Substitutions in a minibinder against GldH

The target was the gliding motility lipoprotein GldH from a Flavobacteriales bacterium.

Target sequence: MNKVSLLLFLILMGCSVKFNEFNQERHPISRFKIKPIENTAIYELIDTSSIYVLINIYNFSNLKVKIPNAIKFYKSGRVGMFKNSFDELSSLNPKKAEMGLYKLQKNKLEMEFISYSAQAGYFSIKSNIIIKGDTIFENFGDFEYTYLKHPLPSEFLVYKPDW

Starting binder sequence: EIYFDKEITLKSLKHFYFRFSSDIEDLELVKEDGKYYFRVRFADDDLYFYLGIDDSLLDKVKAAFFEQ

In silico complex, binder last:
């Protein structure tokens, strides 16, 4: 058996991105810097029965209403980013979202997604979340993304993350 | 045409691209009035968005988004 060939095969399989039936990337948990932590105090801050709809980007204000973007928190420590219209039940199926992780530790709320570029490979998009009532602020670099809470009817809450 | 208020860091540009890349229909690095911009147009939109790039970041931006 050729050790180099086996090693290359294992490396190629390890670098593969899994895609679900809606062509959304699914990354192994080991690729994330965040470890999910079950902390029920987090549910006093976030509302897992709502979505948080992007309404503004600091330093890019004219974009605030034209591009659909929303995040939804799930009790499993998963967070979904929906990049399409959110006004129908099927649009909020978590299989149609980019999936990430979130945690609350020492009153610091963090959220992480994994991204890929041909030049950089896989890299972490980890951001800090600040909550002020119905409004969340996500800070990353030069941008501050502002989201507004939208409660969901109970029929929209039947979905669970596929990850 | 819509211009960003200040020049963007590479980290911020990567995060912006991650968030909106599925809606980007036209992406180009352009020079206007001596300044470089990461120019974006989204699907179903006729507006161009211009994100200012500091000259010191040009090679890194090209490597990250425009070269193999």
């Amino acid at each position: 058996m050729n050790k180099v060939s086996l090693l290359l095969f294992l490396i190629l399989m390890g670098c593969s991105v899994k895609f679900n039936e809606f062509n959304q990337e699914r990354h192994p948990i080991s690729r994330f810097k965040i470890k999910p932590i079950e902390n029920t105090a987090i549910y006093e801050l976030i509302d897992t029965s709502s979505i948080y709809v992007l309404i503004n980007i600091y330093n890019f204000s004219n974009l605030k209403v034209k591009i659909p973007n929303a995040i939804k928190f799930y009790k499993s420590g998963r967070v979904g980013m929906f990049k399409n219209s959110f006004d129908e039940l099927s649009s909020l199926n978590p299989k149609k979202a980019e999936m990430g992780l979130y945690k609350l530790q020492k009153n610091k709320l963090e959220m992480e997604f994994i991204s890929y570029s041909a030049q950089a490979g896989y890299f972490s998009i980890k951001s800090n979340i600040i909550i002020k009532g119905d409004t969340i602020f996500e800070n990353f670099g030069d941008f501050e993304y502002t989201y507004l809470k939208h409660p969901l009817p109970s029929e929209f809450l039947v979905y669970k993350p596929d990850w | 045409e819509i211009y960003f208020d200040k020049e963007i860091t590479l980290k911020s540009l990567k995060h912006f691209y991650f968030r909106f890349s599925s809606d980007i229909e036209d992406l180009e690095l352009v020079k206007e009035d001596g300044k470089y911009y990461f120019r974006v147009r989204f699907a179903d939109d006729d507006l161009y968005f211009y994100l200012g790039i500091d000259d010191s970041l040009l090679d890194k931006v090209k490597a990250a988004f425009f070269e193999q």

Nothing here was measured: every structure and every effect on binding is a computed prediction.

Mutant 1. According to the prediction, L47->N bound the target about as well as the starting design. The binder's L47, in a loop, had no lasting contact with GldH, and the asparagine version could not be placed reliably. The starting design remained the current lead.

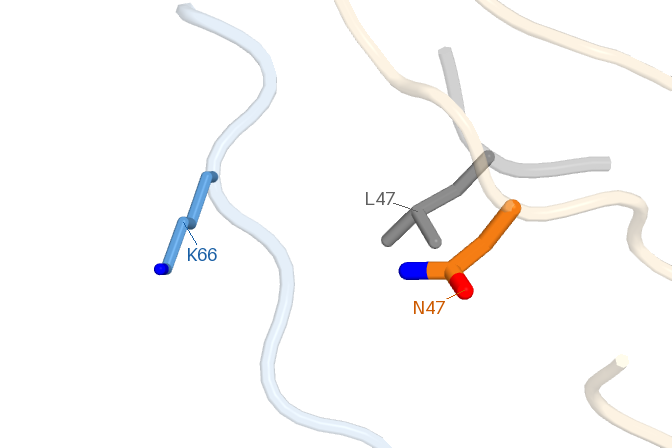
L47->N beside target K66, with the old side chain in gray, the new one in orange and target residues in blue. Dashes in these pictures mark polar contacts in a single prediction; some don't hold up in repeat predictions, and the text doesn't count them.

Mutant 2. F4->M was an affinity-neutral change in the modelled complex. From the binder's N-terminal loop, F4 had rested against target N59, F60 and F143. Methionine, flexible but still hydrophobic, kept both aromatic partners and lost N59, while binder H15 lost its hydrogen bond to target Y145. The substitution was not kept.

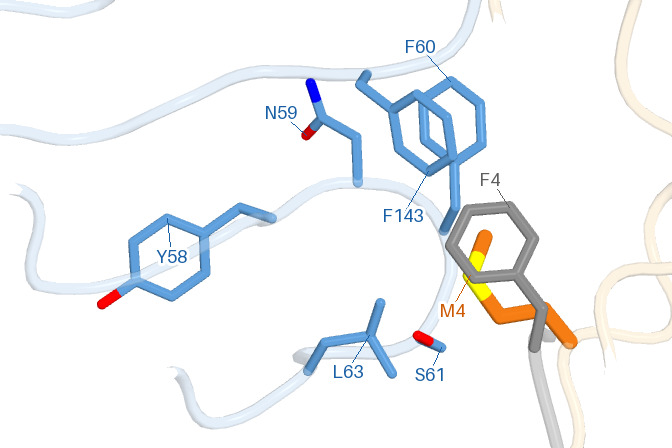
F4->M with target N59, F60 and F143.

Mutant 3. Predicted affinity after F4->W/F49->A stood level with that of the current lead. The pair enlarged the ring at position 4 and removed one from the binder's third strand, where F49 had met target F60 and L63. The modelled arrangement was too uncertain to explain the tie, and neither substitution was retained.

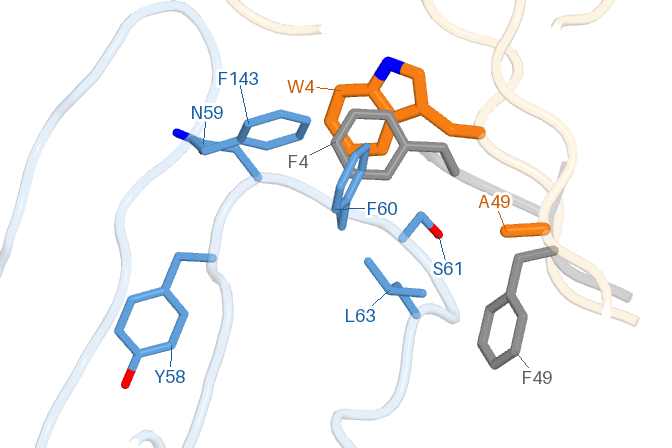
F4->W/F49->A with target N59, F60, L63 and F143.

Mutant 4. In silico, the affinity of F4->I/L47->F was on par with the current lead. The shorter isoleucine reached only target F60, and phenylalanine at 47 found no stable partner, just as leucine had not. At this stage the binder seemed to depend little on either side chain, and the lead was unchanged.

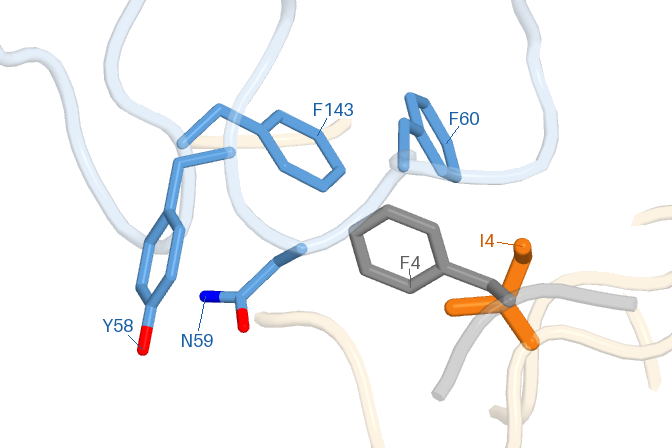
F4->I with target N59, F60 and F143.

Mutant 5. With E67->D swapped in, the binder was expected to bind much like the current lead. The backbone of E67, near the binder's C-terminus, had hydrogen-bonded to target Q119, which aspartate merely grazed. That bond apparently contributed little, and glutamate stayed.

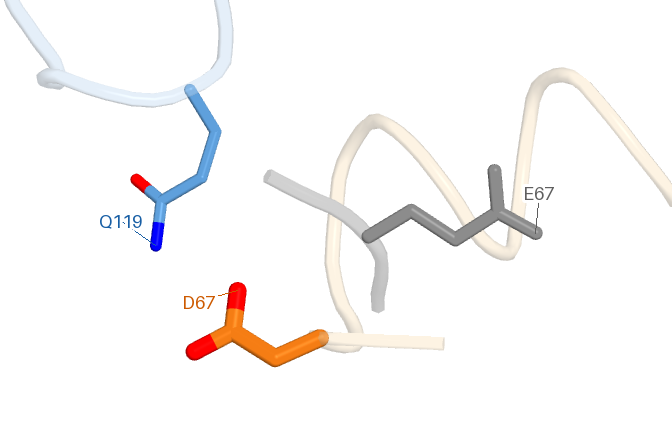
E67->D beside target Q119.

Mutant 6. The computed effect of I2->H/I8->V on binding was strongly favorable. Both positions lay in the binder's N-terminal loop. I2 had only brushed target N62, whereas histidine lay against target F60 and L63 and hydrogen-bonded to the backbone of S61. At position 8, the smaller valine traded target F143 for D142. Binder F4 also gained target D142, L51 reached target F143, and the R19 backbone bonded to target N69. A ring able both to pack and to hydrogen-bond plausibly secured the N-terminus, although neither substitution was tested alone. This mutant became the current lead.

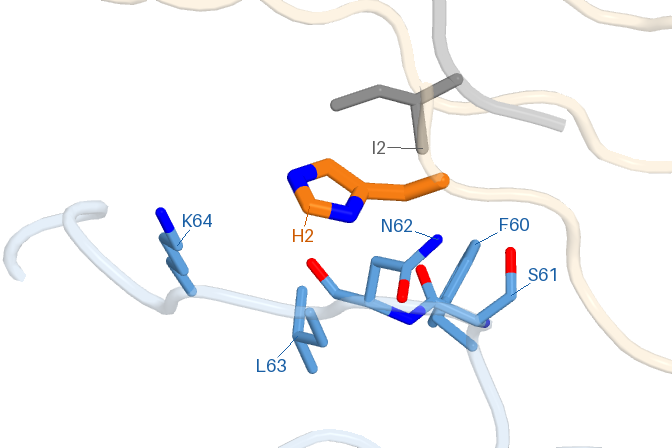
I2->H with target F60, S61, N62 and L63.

Mutant 7. According to the prediction, E7->Y/F20->E bound far worse than the current lead. The binder's loop residue E7 had hardly met target D142, but F20, on the first helix, had sat among target L54, I57, I67, N69 and Y145. Forcing a carboxylate into that largely hydrophobic patch was the likelier problem, though the substitutions came together and no trustworthy pose emerged. Both were dropped.

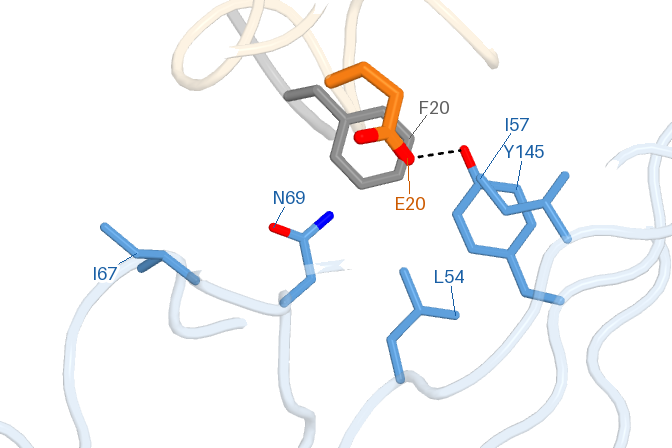
F20->E with target L54, I57, I67, N69 and Y145.

Mutant 8. In the modelled complex, K11->E was an affinity-reducing change. Lysine and glutamate at this position in the first helix both leaned on target F140, so the contacts did not explain the decline. A negative charge may have been unwelcome on a target surface carrying E138 and D142. K11 was retained.

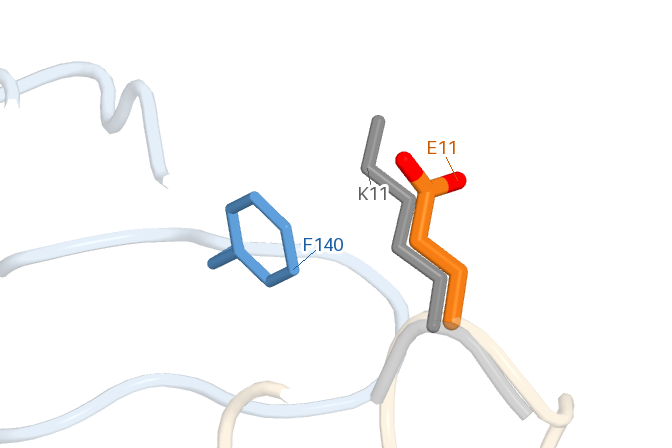
K11->E beside target F140.

Mutant 9. Predicted affinity after H2->V/F49->L stood below that of the current lead. Valine gave up histidine's hydrogen bond to target S61 and its contact with L63, and only skimmed F60. Leucine at 49 kept target F60 but lost L63. Binder F16 also left F60, while S22 gained a hydrogen bond to the target's K83 backbone. Thinner coverage of F60 and L63 probably accounted for the decline, with either substitution a possible cause. Neither was kept.

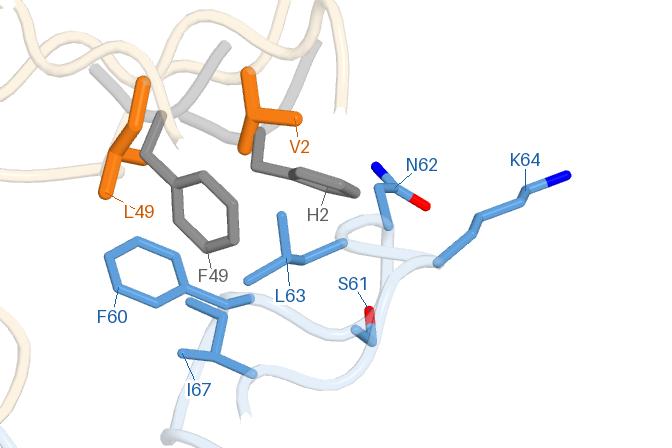
H2->V/F49->L with target F60, S61 and L63.

Mutant 10. In silico, the affinity of F4->Y/V8->L fell far below that of the current lead. F4 had nestled among target N59, F60, D142 and F143, but tyrosine left that site and made only glancing contact with S61, N62 and L63. Leucine at 8 added target F143 to D142. Meanwhile binder H2 lost target L63, K6 lost target D142, and the R19 backbone lost its bond to target N69. The added hydroxyl, the bulkier leucine or both may have crowded the loop out of position. The pair was discarded.

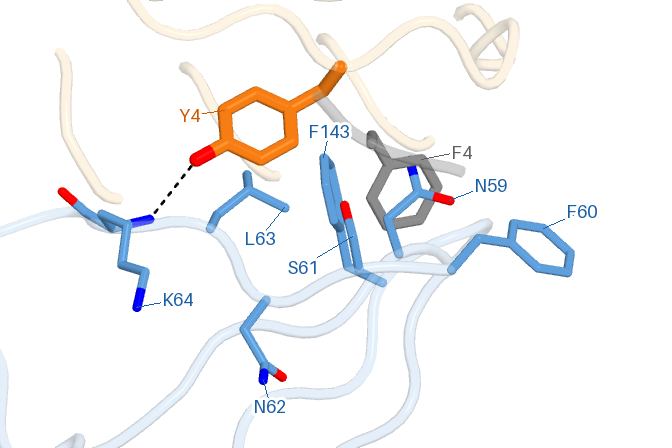
F4->Y with target N59, F60, S61, N62, L63 and F143.

Mutant 11. Swapping in F42->L/D45->P gave what was predicted to be a much weaker binder than the current lead. F42, on the binder's second strand, had rested on target I67, and the loop residue D45 had grazed target K66. Losing the ring or stiffening the loop with proline could have been responsible, but the mutant's placement was too doubtful to tell. The lead stood.

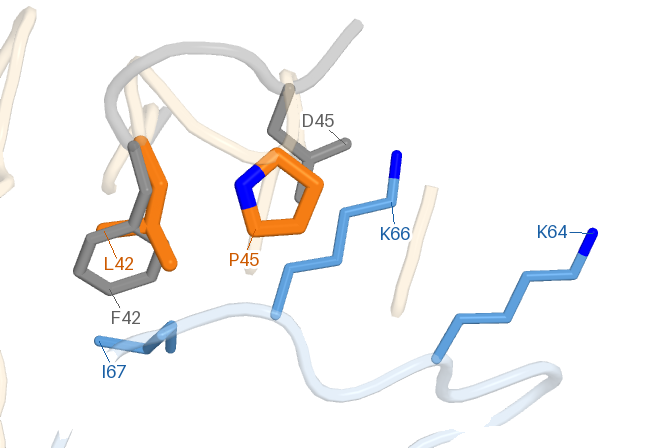
F42->L/D45->P laid onto the earlier design's pose, with target K64, K66 and I67.

Mutant 12. The computed effect of D23->F on binding was favorable. Aspartate in the binder's first helix had lain against target I67, a poor match of charge to hydrocarbon. Phenylalanine covered both I67 and P68, probably a better fit for that nonpolar stretch of loop. Binder H2 gained target N62 and F4 gained target Y58, although the R19 backbone lost its bond to target N69. This mutant became the current lead.

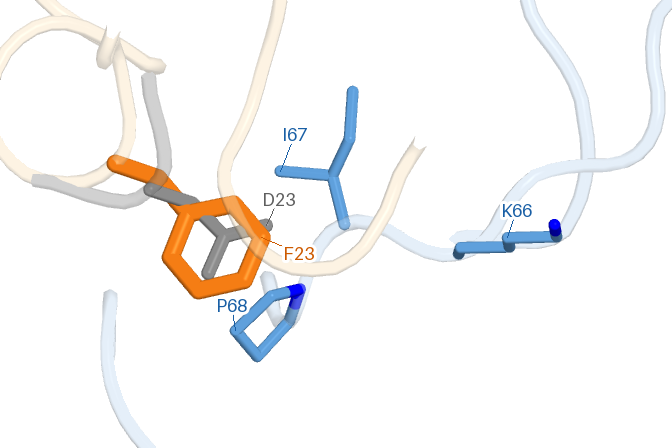
D23->F with target K66, I67 and P68.

Mutant 13. According to the prediction, F49->L on its own bound worse than the current lead. Leucine still touched target F60 and L63, but the backbone of binder Y3 lost a hydrogen bond to target S61. The aromatic ring may have helped support the N-terminal arrangement in this lead, a role not evident when mutant 3 removed it from the starting design. F49 stayed.

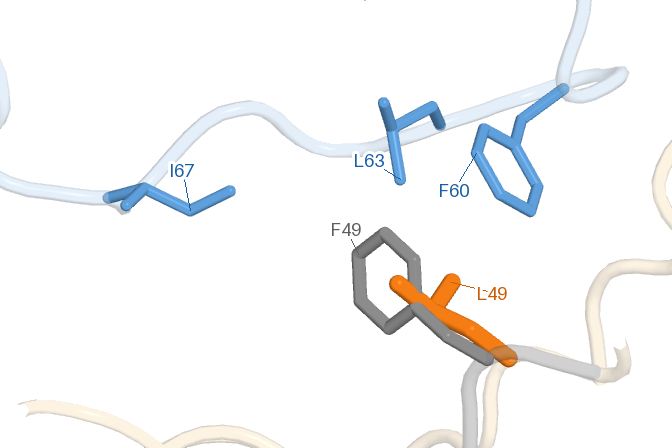
F49->L with target F60, L63 and I67.

Mutant 14. For the modelled complex, S12->E/F42->Y was a strongly affinity-reducing change. The small S12, in the first helix, had hydrogen-bonded to both the backbone and the side chain of target D142. Glutamate kept only the backbone bond and brought its negative charge close to that aspartate. Tyrosine at 42 added contact with target P68 and a hydrogen bond to N69, but the binder shifted, and Y3 lost its backbone bonds to target S61. Charge repulsion was a plausible cause, though it was not isolated. Neither substitution was carried forward.

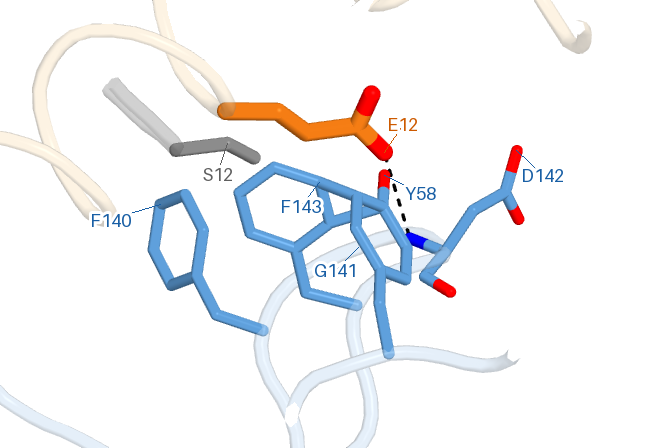
S12->E with target G141, D142 and F143.

Mutant 15. Predicted affinity after F4->M stood far below that of the current lead. F4 had by now bridged target Y58, N59, F60, D142 and F143, whereas methionine kept only N59 and F143. Binder H2 lost target L63 and its bonds to the S61 and N62 backbone, and new contacts from binder F23 and F42 did not compensate. The same substitution had been neutral in mutant 2, suggesting that the ring became important once the surrounding loop was more closely engaged. F4 was retained.

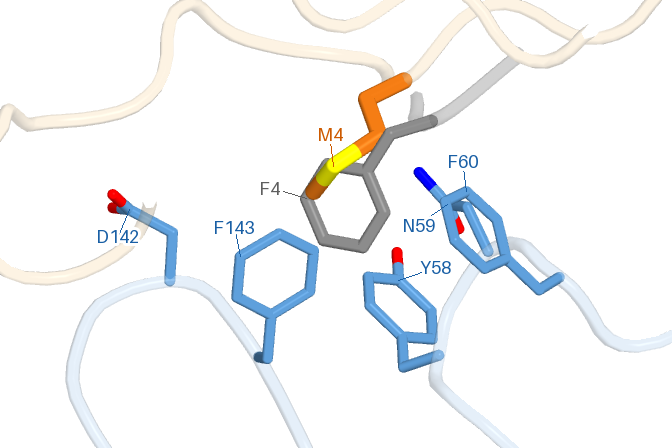
F4->M with target Y58, N59, F60, D142 and F143.

Mutant 16. In silico, the affinity of H15->Y/R19->K improved over the current lead. Both positions lay on the first helix. Tyrosine preserved histidine's contacts with target I125, F140 and Y145 and its hydrogen bond to E138, and added packing against M81 and E138. Lysine kept arginine's salt bridge to target E138 and its hydrogen bonds to N69 and Y147. A larger ring beside a slimmer cation may have filled the site better, but the credit could not be divided. This mutant became the current lead.

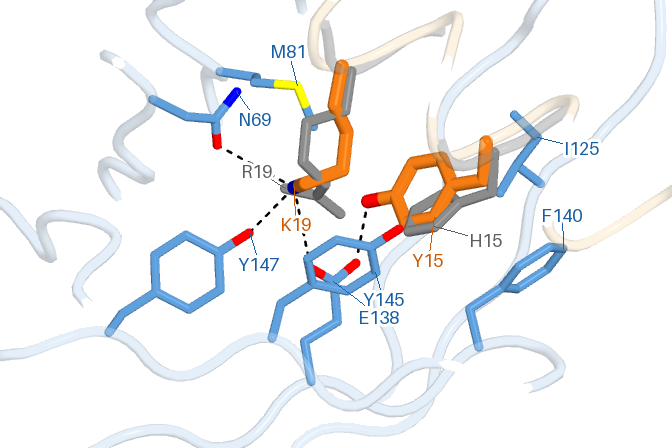
H15->Y/R19->K with target N69, M81, I125, E138, F140, Y145 and Y147.

Mutant 17. With K11->V/K19->M swapped in, the binder was expected to be far weaker than the current lead. Valine still met target F140. Methionine kept target M81 and Y145, but lost the salt bridge to E138 and the hydrogen bond to Y147, and bonded to N69 only through its backbone. Binder Y15 and F18 both lost target M81, and V8 lost target D142. The missing charge at 19 offered the clearest explanation, though losing K11 may also have mattered. Both lysines stayed.

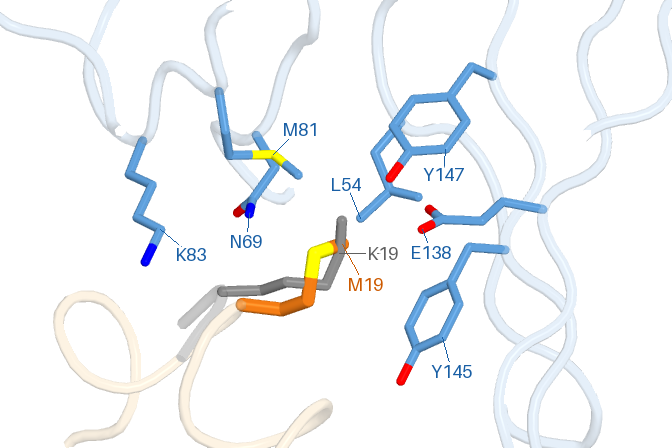
K19->M with target N69, M81, E138, Y145 and Y147.

The best design overall was mutant 16, carrying I2->H/I8->V/H15->Y/R19->K/D23->F. It was predicted to bind far better than the starting design, with a confidently modelled interface.

Final binder sequence: EHYFDKEVTLKSLKYFYFKFSSFIEDLELVKEDGKYYFRVRFADDDLYFYLGIDDSLLDKVKAAFFEQ

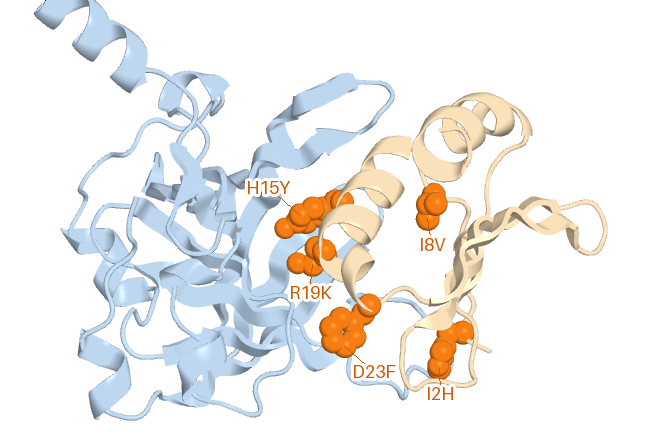
The final complex, with the target in pale blue, the binder in pale orange and side chains that differ from the start as orange spheres.

The predictions favored a binder whose first helix laid aromatic side chains across the target: F20 in the patch around target L54, I57 and I67, F23 on target P68, and Y15 against target M81, I125 and F140. Binder F16 and F18 also contributed packing but were never varied. Among these rings, the favored polar partners were a cation at binder position 19 for target E138 and a small hydrogen-bonding serine at 12 for target D142.

Along the target's Y58 to K64 stretch, the models favored histidine at binder position 2, accompanied by valine at 8, with phenylalanines at 4 and 49 and backbone hydrogen bonds from Y3 and D5. They disfavored replacing either phenylalanine in the improved designs, or putting glutamate at 11. On the less certain evidence of paired substitutions, they also argued against acids at 12 or 20, removing the charge at 19, and disturbing binder F42 and D45.